Student: An aspartate sits in a loop of this site, between a leucine and a glutamate. What does a binder need to offer there?

The target is UPF0251 protein ENM09_05515, or possibly one domain of it: MPRPRICRRVGFRPNVTYFKPAGMRIIDLDESILTVDEFEAVRLKDLLGLEQEECAKKMNISQPTFHRLIISARKKIADAIINGKAIKIEGGNFRFRR

The starting design is a nanobody: QVQLVESGGGLVQAGGSLRLSCAASGFTFSTKPMYWYRQAPGKEREWVAAISPSGDLTRYADSVKGRFTISRDNAKNTVYLQMNSLKPEDTAVYYCNVREYRGGYPPYHYWGQGTQVTVSA

The two are predicted to dock like this:
């Protein structure tokens, strides 16, 4: 039996889930898939400025897990900006907070 | 490493059909647009068709619109070109293509070895 996935808590539902460079056709764009849990990691750490321990607590994950998540998310965003890719927000292992 | 292997070419009479396949490996196939190009003897390689990563959007050169259909199967890492109503002018080596971005440098183009399509009158 596969192990159950551990849900990461997400406190903000993304409103816009697709970003693209201006002046490029969608058909010609590579896609960078930023998962919803990766999106939350960037929101907590990089937008809201919370310390990594607090981010991890809010997401109900360990600090090492949060660290891997934020590094992955940052790389995907940088790749999209530098290489002119679309960013698509979807998937991931999460549940919305309520 | 990126590998592209085209297949399905051959000799066919005008008006006939062929289906080309391109098996891809060495990259995350489902996140990248895929392309077909062709090169006739003595001519430059020309673009034929493009397909978005999801497969939802397609584009075609004017010379093949309505006759050729590009598709993809992301579970099999394969892109296809269905060629109907073939004309002698479609005779060429057909290549599939993918682009690789290298941290702000111009993208590299990867090509397969190509598959020959010959359309007799």
């Amino acid at each position: 039996m596969p192990r159950p996935r551990i849900c990461r808590r997400v406190g903000f539902r993304p409103n816009v889930t697709y970003f693209k460079p201006a002046g490029m056709r969608i058909i010609d764009l590579d896609e960078s898939i930023l998962t919803v849990d990766e999106f939350e990691a960037v929101r907590l750490k990089d937008l809201l400025g919370l310390e990594q321990e607090e981010c991890a607590k809010k997401m109900n994950i360990s600090q090492p897990t949060f660290h891997r998540l934020i590094i992955s998310a940052r790389k995907k965003i940088a790749d999209a900006i530098i290489n002119g890719k679309a960013i698509k927000i979807e998937g991931g292992n999460f549940r919305f907070r309520r | 490493q990126v590998q592209l292997v085209e297949s399905g070419g051959g000799l066919v009479q005008a008006g006939g059909s062929l289906r080309l396949s391109c098996a891809a490996s060495g990259f995350t196939f489902s996140t990248k647009p895929m392309y077909w190009y062709r090169q006739a003897p003595g001519k430059e390689r020309e673009w034929v068709a493009a397909i978005s990563p999801s497969g939802d959007l397609t584009r075609y050169a004017d010379s093949v619109k309505g006759r050729f259909t590009i598709s993809r199967d992301n579970a099999k890492n394969t892109v296809y070109l269905q060629m109907n109503s073939l004309k002698p002018e479609d005779t060429a080596v057909y290549y599939c293509n993918v682009r690789e971005y290298r941290g702000g440098y111009p993208p590299y183009h990867y090509w397969g070895q190509g598959t020959q399509v010959t359309v007799s009158a």

Tutor: Every structure and change in binding here is a computational prediction, unconfirmed by measurement. That aspartate is the target's Asp30, which initially forms a salt bridge with the binder's Lys32. Numbering is sequential along each chain, without an antibody scheme. Each round makes replacements in the incumbent, the best binder so far, and is judged against it.

Student: The first replacement is arginine 99 to histidine, in CDR3. The arginine only grazes the target's Asp30.

Tutor: Predicted affinity decreases, and the complex has no reliable pose. Histidine is shorter and mostly neutral, so it may lose an attraction to the acidic loop.

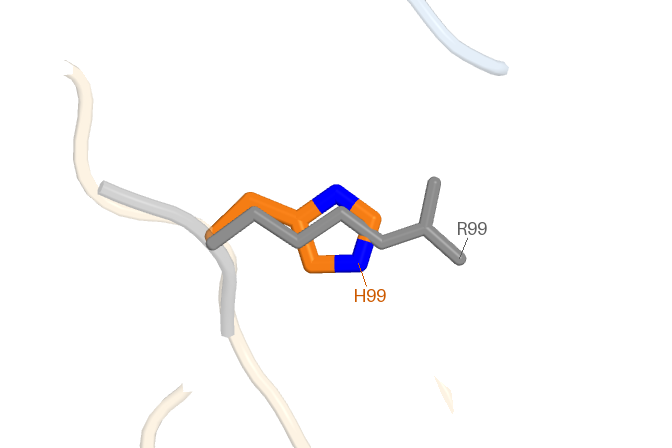
Arginine 99 to histidine, with no target residue near enough to draw; close-ups show old side chains gray, new ones orange and target residues blue. Only one of the repeated predictions is pictured each time, with dashes for its possible hydrogen bonds; the description keeps to bonds found in a majority of the models.

Student: What about proline 33 to threonine? This CDR1 proline rests against the target's Asp28, Leu29 and Asp30.

Tutor: The modelled interaction gets weaker, with no dependable placement. A polar hydroxyl may be unwelcome beside Leu29.

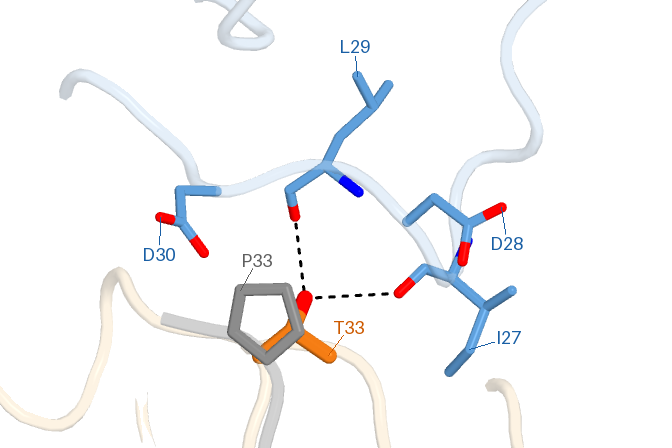
Proline 33 to threonine, with target residues Ile27 to Asp30.

Student: Next come alanine 50 to methionine and tyrosine 101 to lysine. In CDR2, Ala50 brushes the target's Ile27; in CDR3, Tyr101 lies against its Asp30 and Asn83.

Tutor: The pair underperforms in silico, leaving the pose uncertain. Methionine could crowd Ile27, or losing the ring could matter; this round cannot distinguish them.

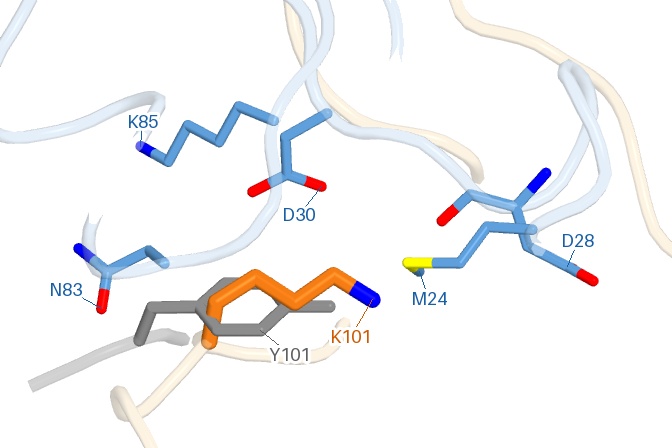
Tyrosine 101 to lysine, overlaid on the earlier pose, near target Asp30, Asn83 and Lys85.

Student: And arginine 59 to glutamate with glycine 103 to arginine? Arg59, in CDR2, contacts the target's Ile27 and similarly charged Arg25. Gly103, in CDR3, skims its Ile82 and Asn83.

Tutor: Computed binding goes down, and no convincing complex emerges. Any relief of charge repulsion may be outweighed by lost packing or by bulk at position 103.

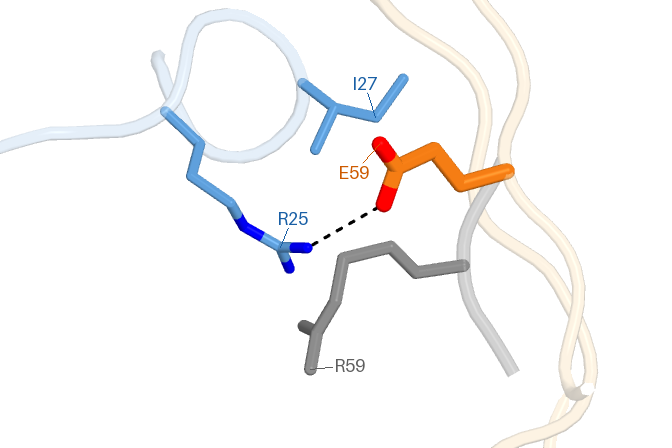
Arginine 59 to glutamate, with target Arg25 and Ile27.

Student: Take alanine 50 to serine with leucine 57 to threonine. Ala50 is just within reach of the target's Ile27, while Leu57, also in CDR2, meets Ile26 and Ile27.

Tutor: Predicted affinity decreases, without a trustworthy pose. Both replacements bring hydroxyls toward greasy helical residues, though either could be responsible.

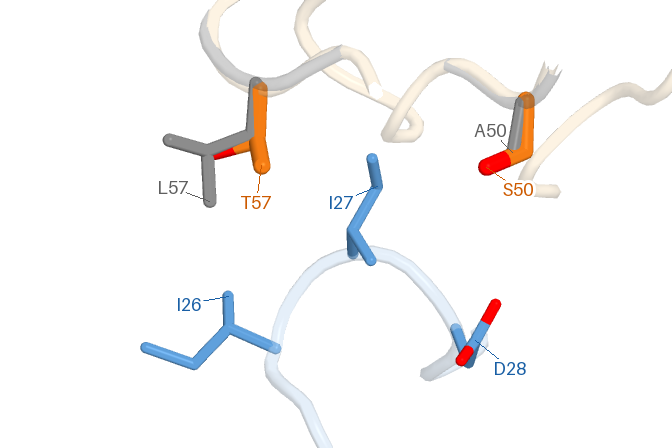
Leucine 57 to threonine and alanine 50 to serine, overlaid on the earlier pose, near target Ile26, Ile27 and Asp28.

Student: How about proline 33 to tryptophan and glycine 103 to phenylalanine? The proline covers the target's Asp28 to Asp30, and the glycine lightly touches Ile82 and Asn83.

Tutor: The modelled interaction gets weaker and the binder's placement is unclear. One or both rings may be too large.

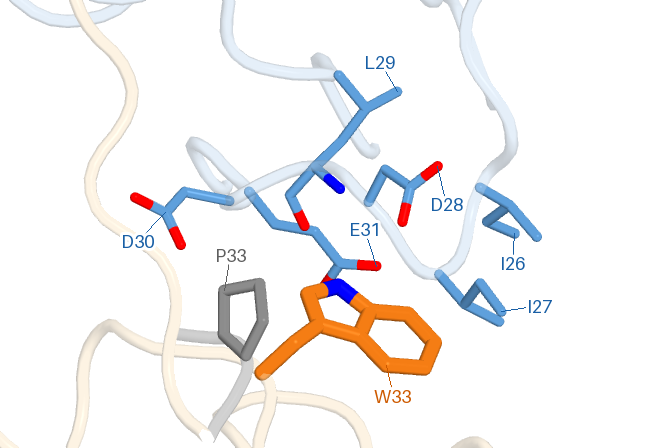
Proline 33 to tryptophan, with target residues Ile26 to Glu31.

Student: What does tyrosine 101 to lysine do alone, removing the ring from the target's Asp30 and Asn83?

Tutor: Computed binding stays about level, so the incumbent remains. Lysine keeps the Asn83 contact and hydrogen-bonds to the target's Gly84 backbone, perhaps compensating for leaving Asp30. That implicates Met50 in the earlier pair.

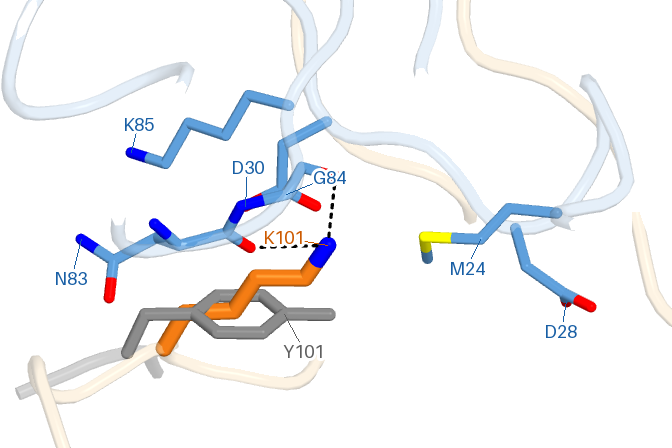
Tyrosine 101 to lysine, near target Asp30, Asn83, Gly84 and Lys85.

Student: Now lysine 32 to arginine and tyrosine 35 to aspartate, in CDR1. Lys32 pairs with the target's Asp30, and Tyr35 hydrogen-bonds to its Asp28.

Tutor: This variant underperforms in silico and lacks a settled pose. Arginine preserves the charge, so an acid facing Asp28 is the likelier culprit, although neither replacement is isolated.

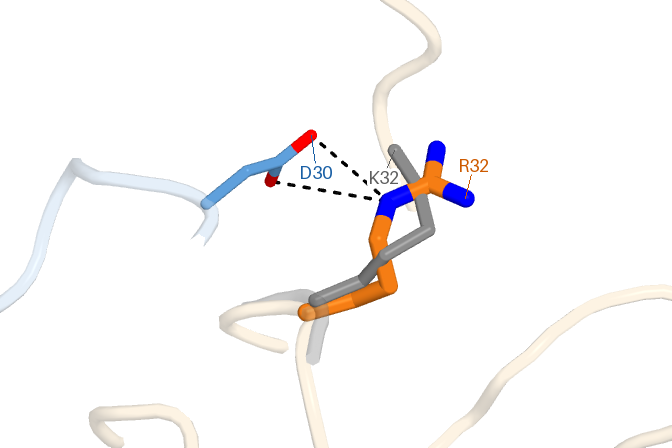
Lysine 32 to arginine, with target Asp30.

Student: Then arginine 59 to tyrosine with arginine 99 to lysine? Arg59 leans on the target's Arg25 and Ile27; Arg99 hardly reaches Asp30.

Tutor: Down goes computed binding, with no credible pose. Tyrosine may fit poorly, or lysine may lack arginine's reach and hydrogen-bonding capacity.

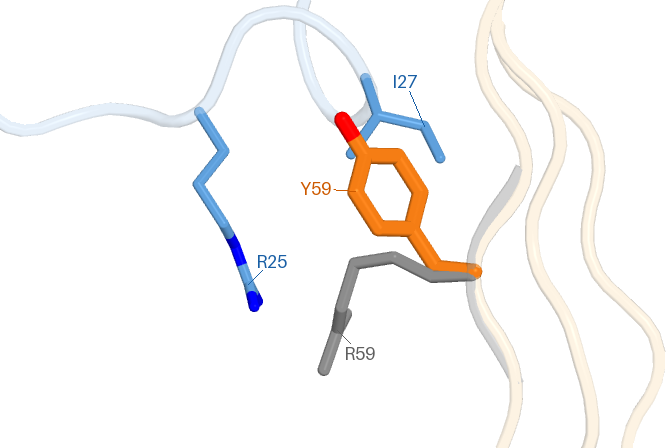
Arginine 59 to tyrosine, overlaid on the earlier pose, with target Arg25 and Ile27.

Student: What about proline 33 to valine, again where the ring meets the target's Asp28, Leu29 and Asp30?

Tutor: Predicted affinity increases, making this the incumbent. Val33 sits against Asp28 and Leu29 and makes a backbone hydrogen bond to Asp30. The binder's Tyr35 loses its bond to Asp28, and its Ser52 and Leu57 come away from Ile27. Unlike proline, valine has a backbone NH to donate. So does similarly shaped threonine, which suggests that the nonpolar side chain matters too.

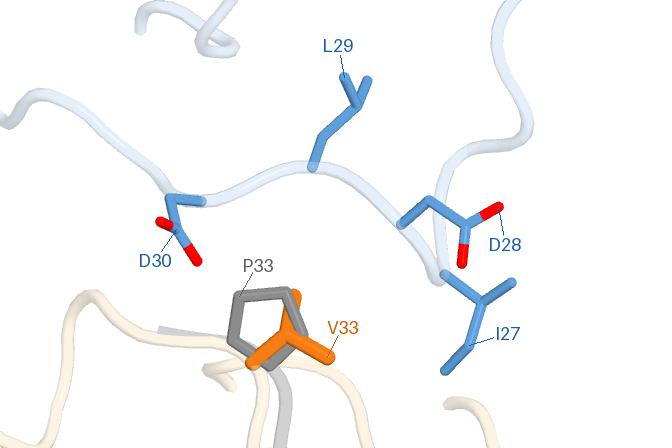
Proline 33 to valine, with target residues Ile27 to Asp30.

Student: Next, leucine 57 to aspartate and tyrosine 101 to leucine. Leu57 now touches the target's Ile26, and Tyr101 its Asn83.

Tutor: The modelled interaction gets stronger, and both join the incumbent. Asp57 retains Ile26, while Leu101 contacts Asn83 and the target's Lys85. The binder's Arg99 gains a salt bridge to Asp30 and a hydrogen bond to the Asp28 backbone. A slimmer residue at 101 may let it settle, but the credit cannot be divided.

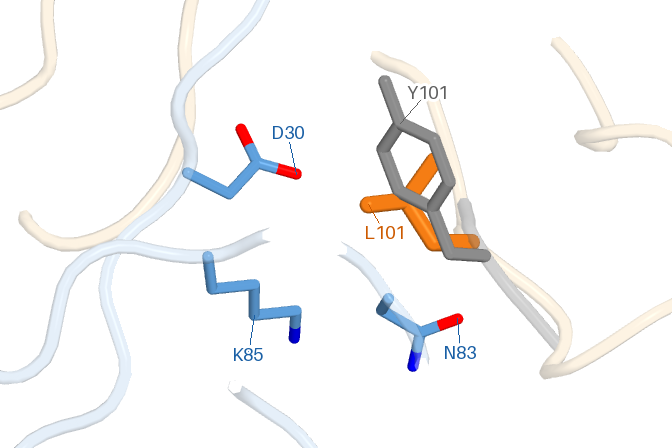
Tyrosine 101 to leucine, with target Asp30, Asn83 and Lys85.

Student: And arginine 99 to glutamate? Here the arginine forms salt bridges with the target's Asp28 and Asp30, and bonds to the Asp28 backbone.

Tutor: Predicted affinity decreases sharply, and no reliable pose remains. Reversing the charge probably turns attraction to both aspartates into repulsion.

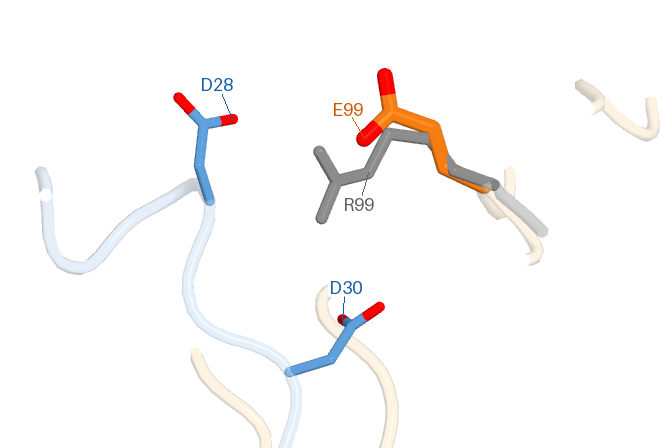
Arginine 99 to glutamate, overlaid on the earlier pose, with target Asp28 and Asp30.

Student: How does leucine 101 to glutamate fare? Leucine lies along the target's Asn83 and Lys85.

Tutor: It underperforms in silico. Glutamate keeps Asn83 but loses Lys85, despite their opposite charges. Nearby Asp30 may disfavor another acid.

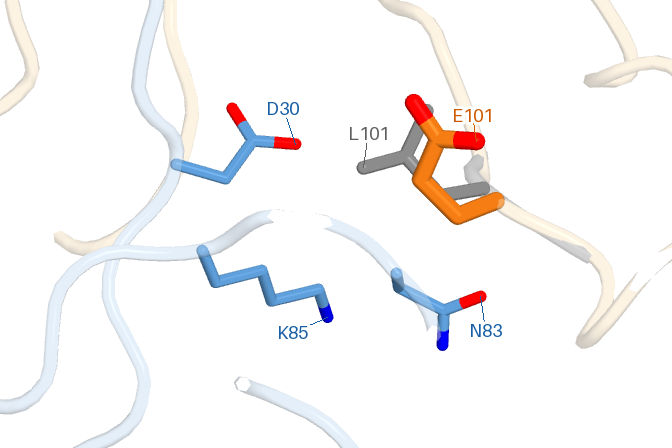
Leucine 101 to glutamate, with target Asp30, Asn83 and Lys85.

Student: What of alanine 50 to aspartate, now that the alanine sits against the target's Ile27?

Tutor: Computed binding goes down steeply, with the pose unresolved. Pressing a charge against isoleucine likely strips away water without supplying a partner.

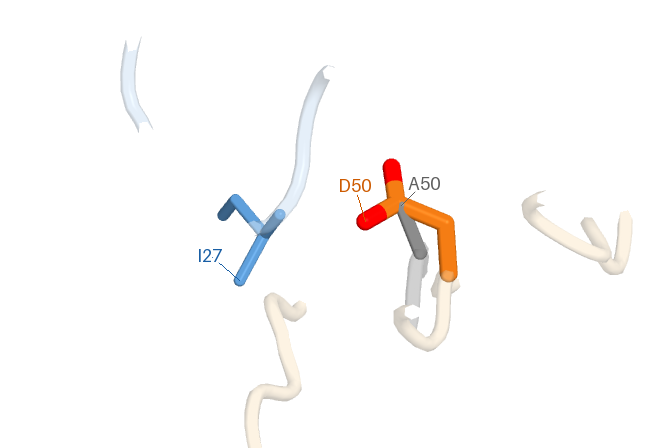
Alanine 50 to aspartate, with target Ile27.

Student: Consider proline 53 to valine and tyrosine 108 to isoleucine. Pro53, in CDR2, contacts the target's strand residue Glu31; Tyr108, in CDR3, has no persistent target contact.

Tutor: The pair greatly outperforms the incumbent in silico and takes its place. Val53 still meets Glu31 and Ile108 still has no stable partner, so the contacts don't explain the gain. Either replacement might alter how its loop sits.

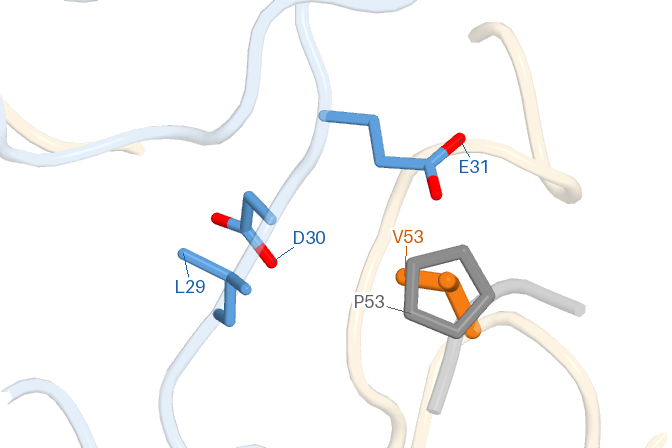
Proline 53 to valine, with target Leu29, Asp30 and Glu31.

Student: Then alanine 50 to phenylalanine with leucine 101 to tryptophan? Their present target partners are Ile27 and Asn83, respectively.

Tutor: The modelled interaction gets much weaker. Phe50 reaches Ile26 and Ile27, and Trp101 spans Asp30, Asn83 and Lys85, but the pose shifts. Although the binder's Val33, Tyr35 and Trp47 gain contacts, its Thr31 loses a backbone hydrogen bond to Glu31 and packing with Glu31 and Ile33. The added bulk seems to pry the binder off the target's strand.

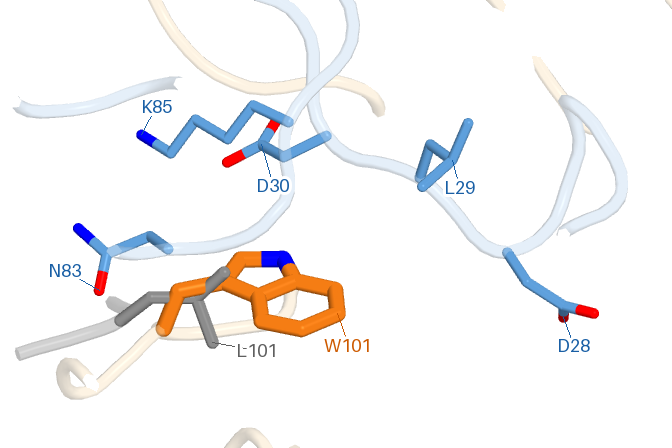
Leucine 101 to tryptophan, near target Asp28, Asp30, Asn83 and Lys85.

Student: And valine 33 to aspartate with arginine 99 to tyrosine? Val33 covers the target's Ile27 to Leu29 and bonds to Asp30 through its backbone. Arg99 holds Asp30 and the Asp28 backbone.

Tutor: There is a large decrease in predicted affinity, and no believable pose. Adding an acid while removing a positive charge probably suits this acidic loop badly, though their shares are unknown.

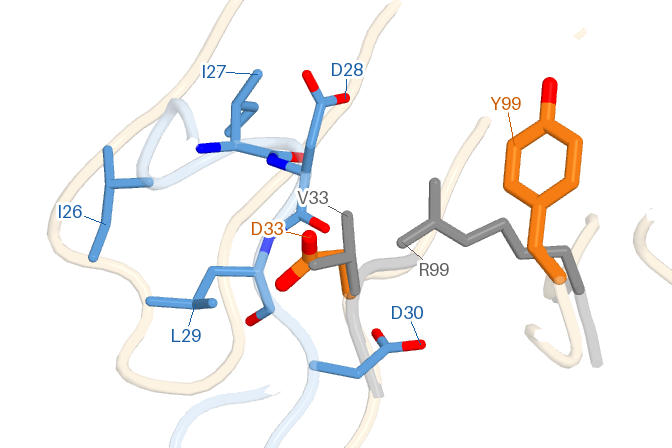
Valine 33 to aspartate and arginine 99 to tyrosine, overlaid on the earlier pose, with target residues Ile26 to Asp30.

Student: What about glycine 103 to serine? The glycine's backbone now hydrogen-bonds to the target's Asn83.

Tutor: Computed binding goes down. That bond survives and the binder's Ser52 gains contact with the target's Ile26, so the contacts offer no explanation. The loop may need glycine's flexibility.

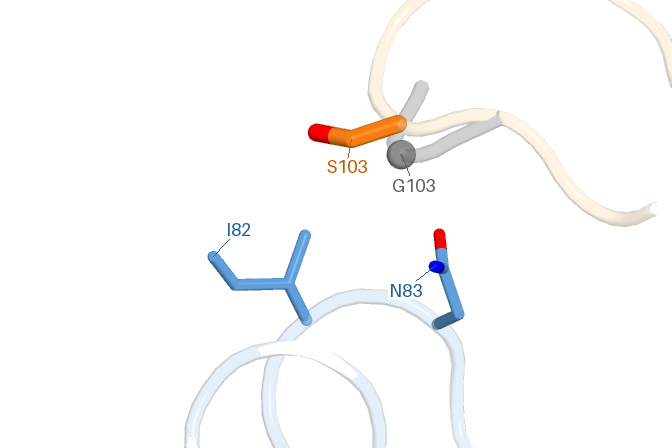
Glycine 103 to serine, with target Ile82 and Asn83.

Student: And serine 52 to threonine with threonine 58 to isoleucine, in CDR2? Ser52 grazes the target's Ile26 and Ile27, and Thr58 grazes Ile27.

Tutor: They underperform in silico by a wide margin. Thr52 presses on both isoleucines, Ile58 stays marginal, and the binder's Tyr35 bonds to the Ile27 backbone, but Val33 loses Asp28. Extra bulk may displace that contact; neither replacement is tested alone.

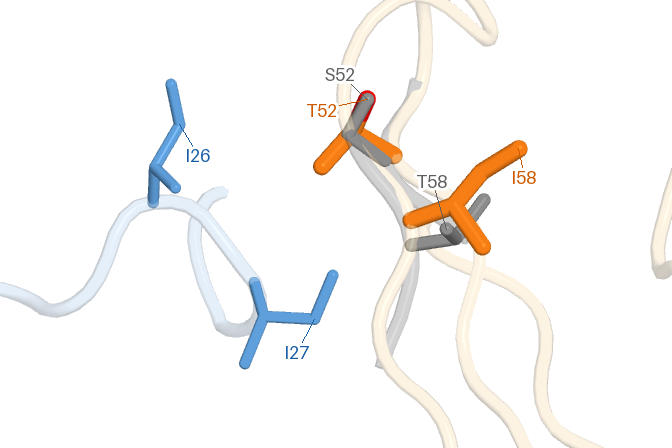
Serine 52 to threonine and threonine 58 to isoleucine, with target Ile26 and Ile27.

Student: Which design comes out best overall?

Tutor: The one carrying Val33, Val53, Asp57, Leu101 and Ile108. Its predicted affinity is far above the starting design's, with moderate confidence in the interface.

Its sequence is: QVQLVESGGGLVQAGGSLRLSCAASGFTFSTKVMYWYRQAPGKEREWVAAISVSGDDTRYADSVKGRFTISRDNAKNTVYLQMNSLKPEDTAVYYCNVRELRGGYPPIHYWGQGTQVTVSA

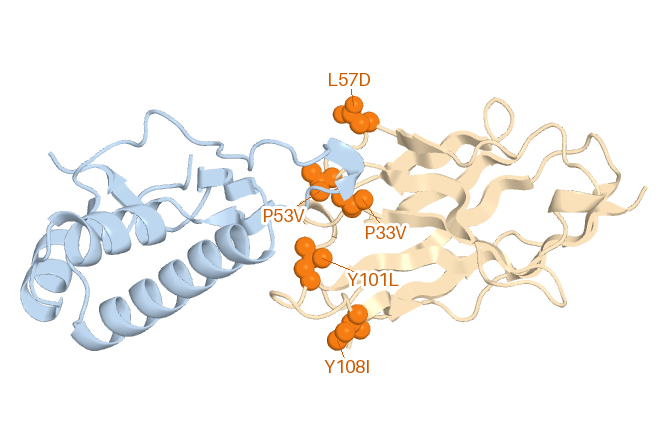
The final complex, target pale blue and binder pale orange, with side chains changed from the start as orange spheres.

Student: So what does this target want from a binder?

Tutor: The predictions favor positive charge at binder positions 32 and 99, facing the target's Asp30, with Arg99 also holding the Asp28 backbone. They favor a compact, nonpolar valine at 33 over Ile27 to Leu29, and backbone hydrogen bonds from Thr31 to Glu31, Val33 to Asp30 and Gly103 to Asn83.

Around the target's Ile26 and Ile27, they favor a small alanine at 50, flanked by Asp57 and Arg59. Leucine suits position 101 beside Asn83, where lysine is also tolerated in the starting design. Val53 and Ile108 are supported only as a pair.

They disfavor acids at 50, 99 and 101, a hydroxyl at 33 and replacing Gly103. Judging from paired replacements, they also disfavor bulk that adds contacts near the isoleucines while pulling the binder from the target's loop or strand.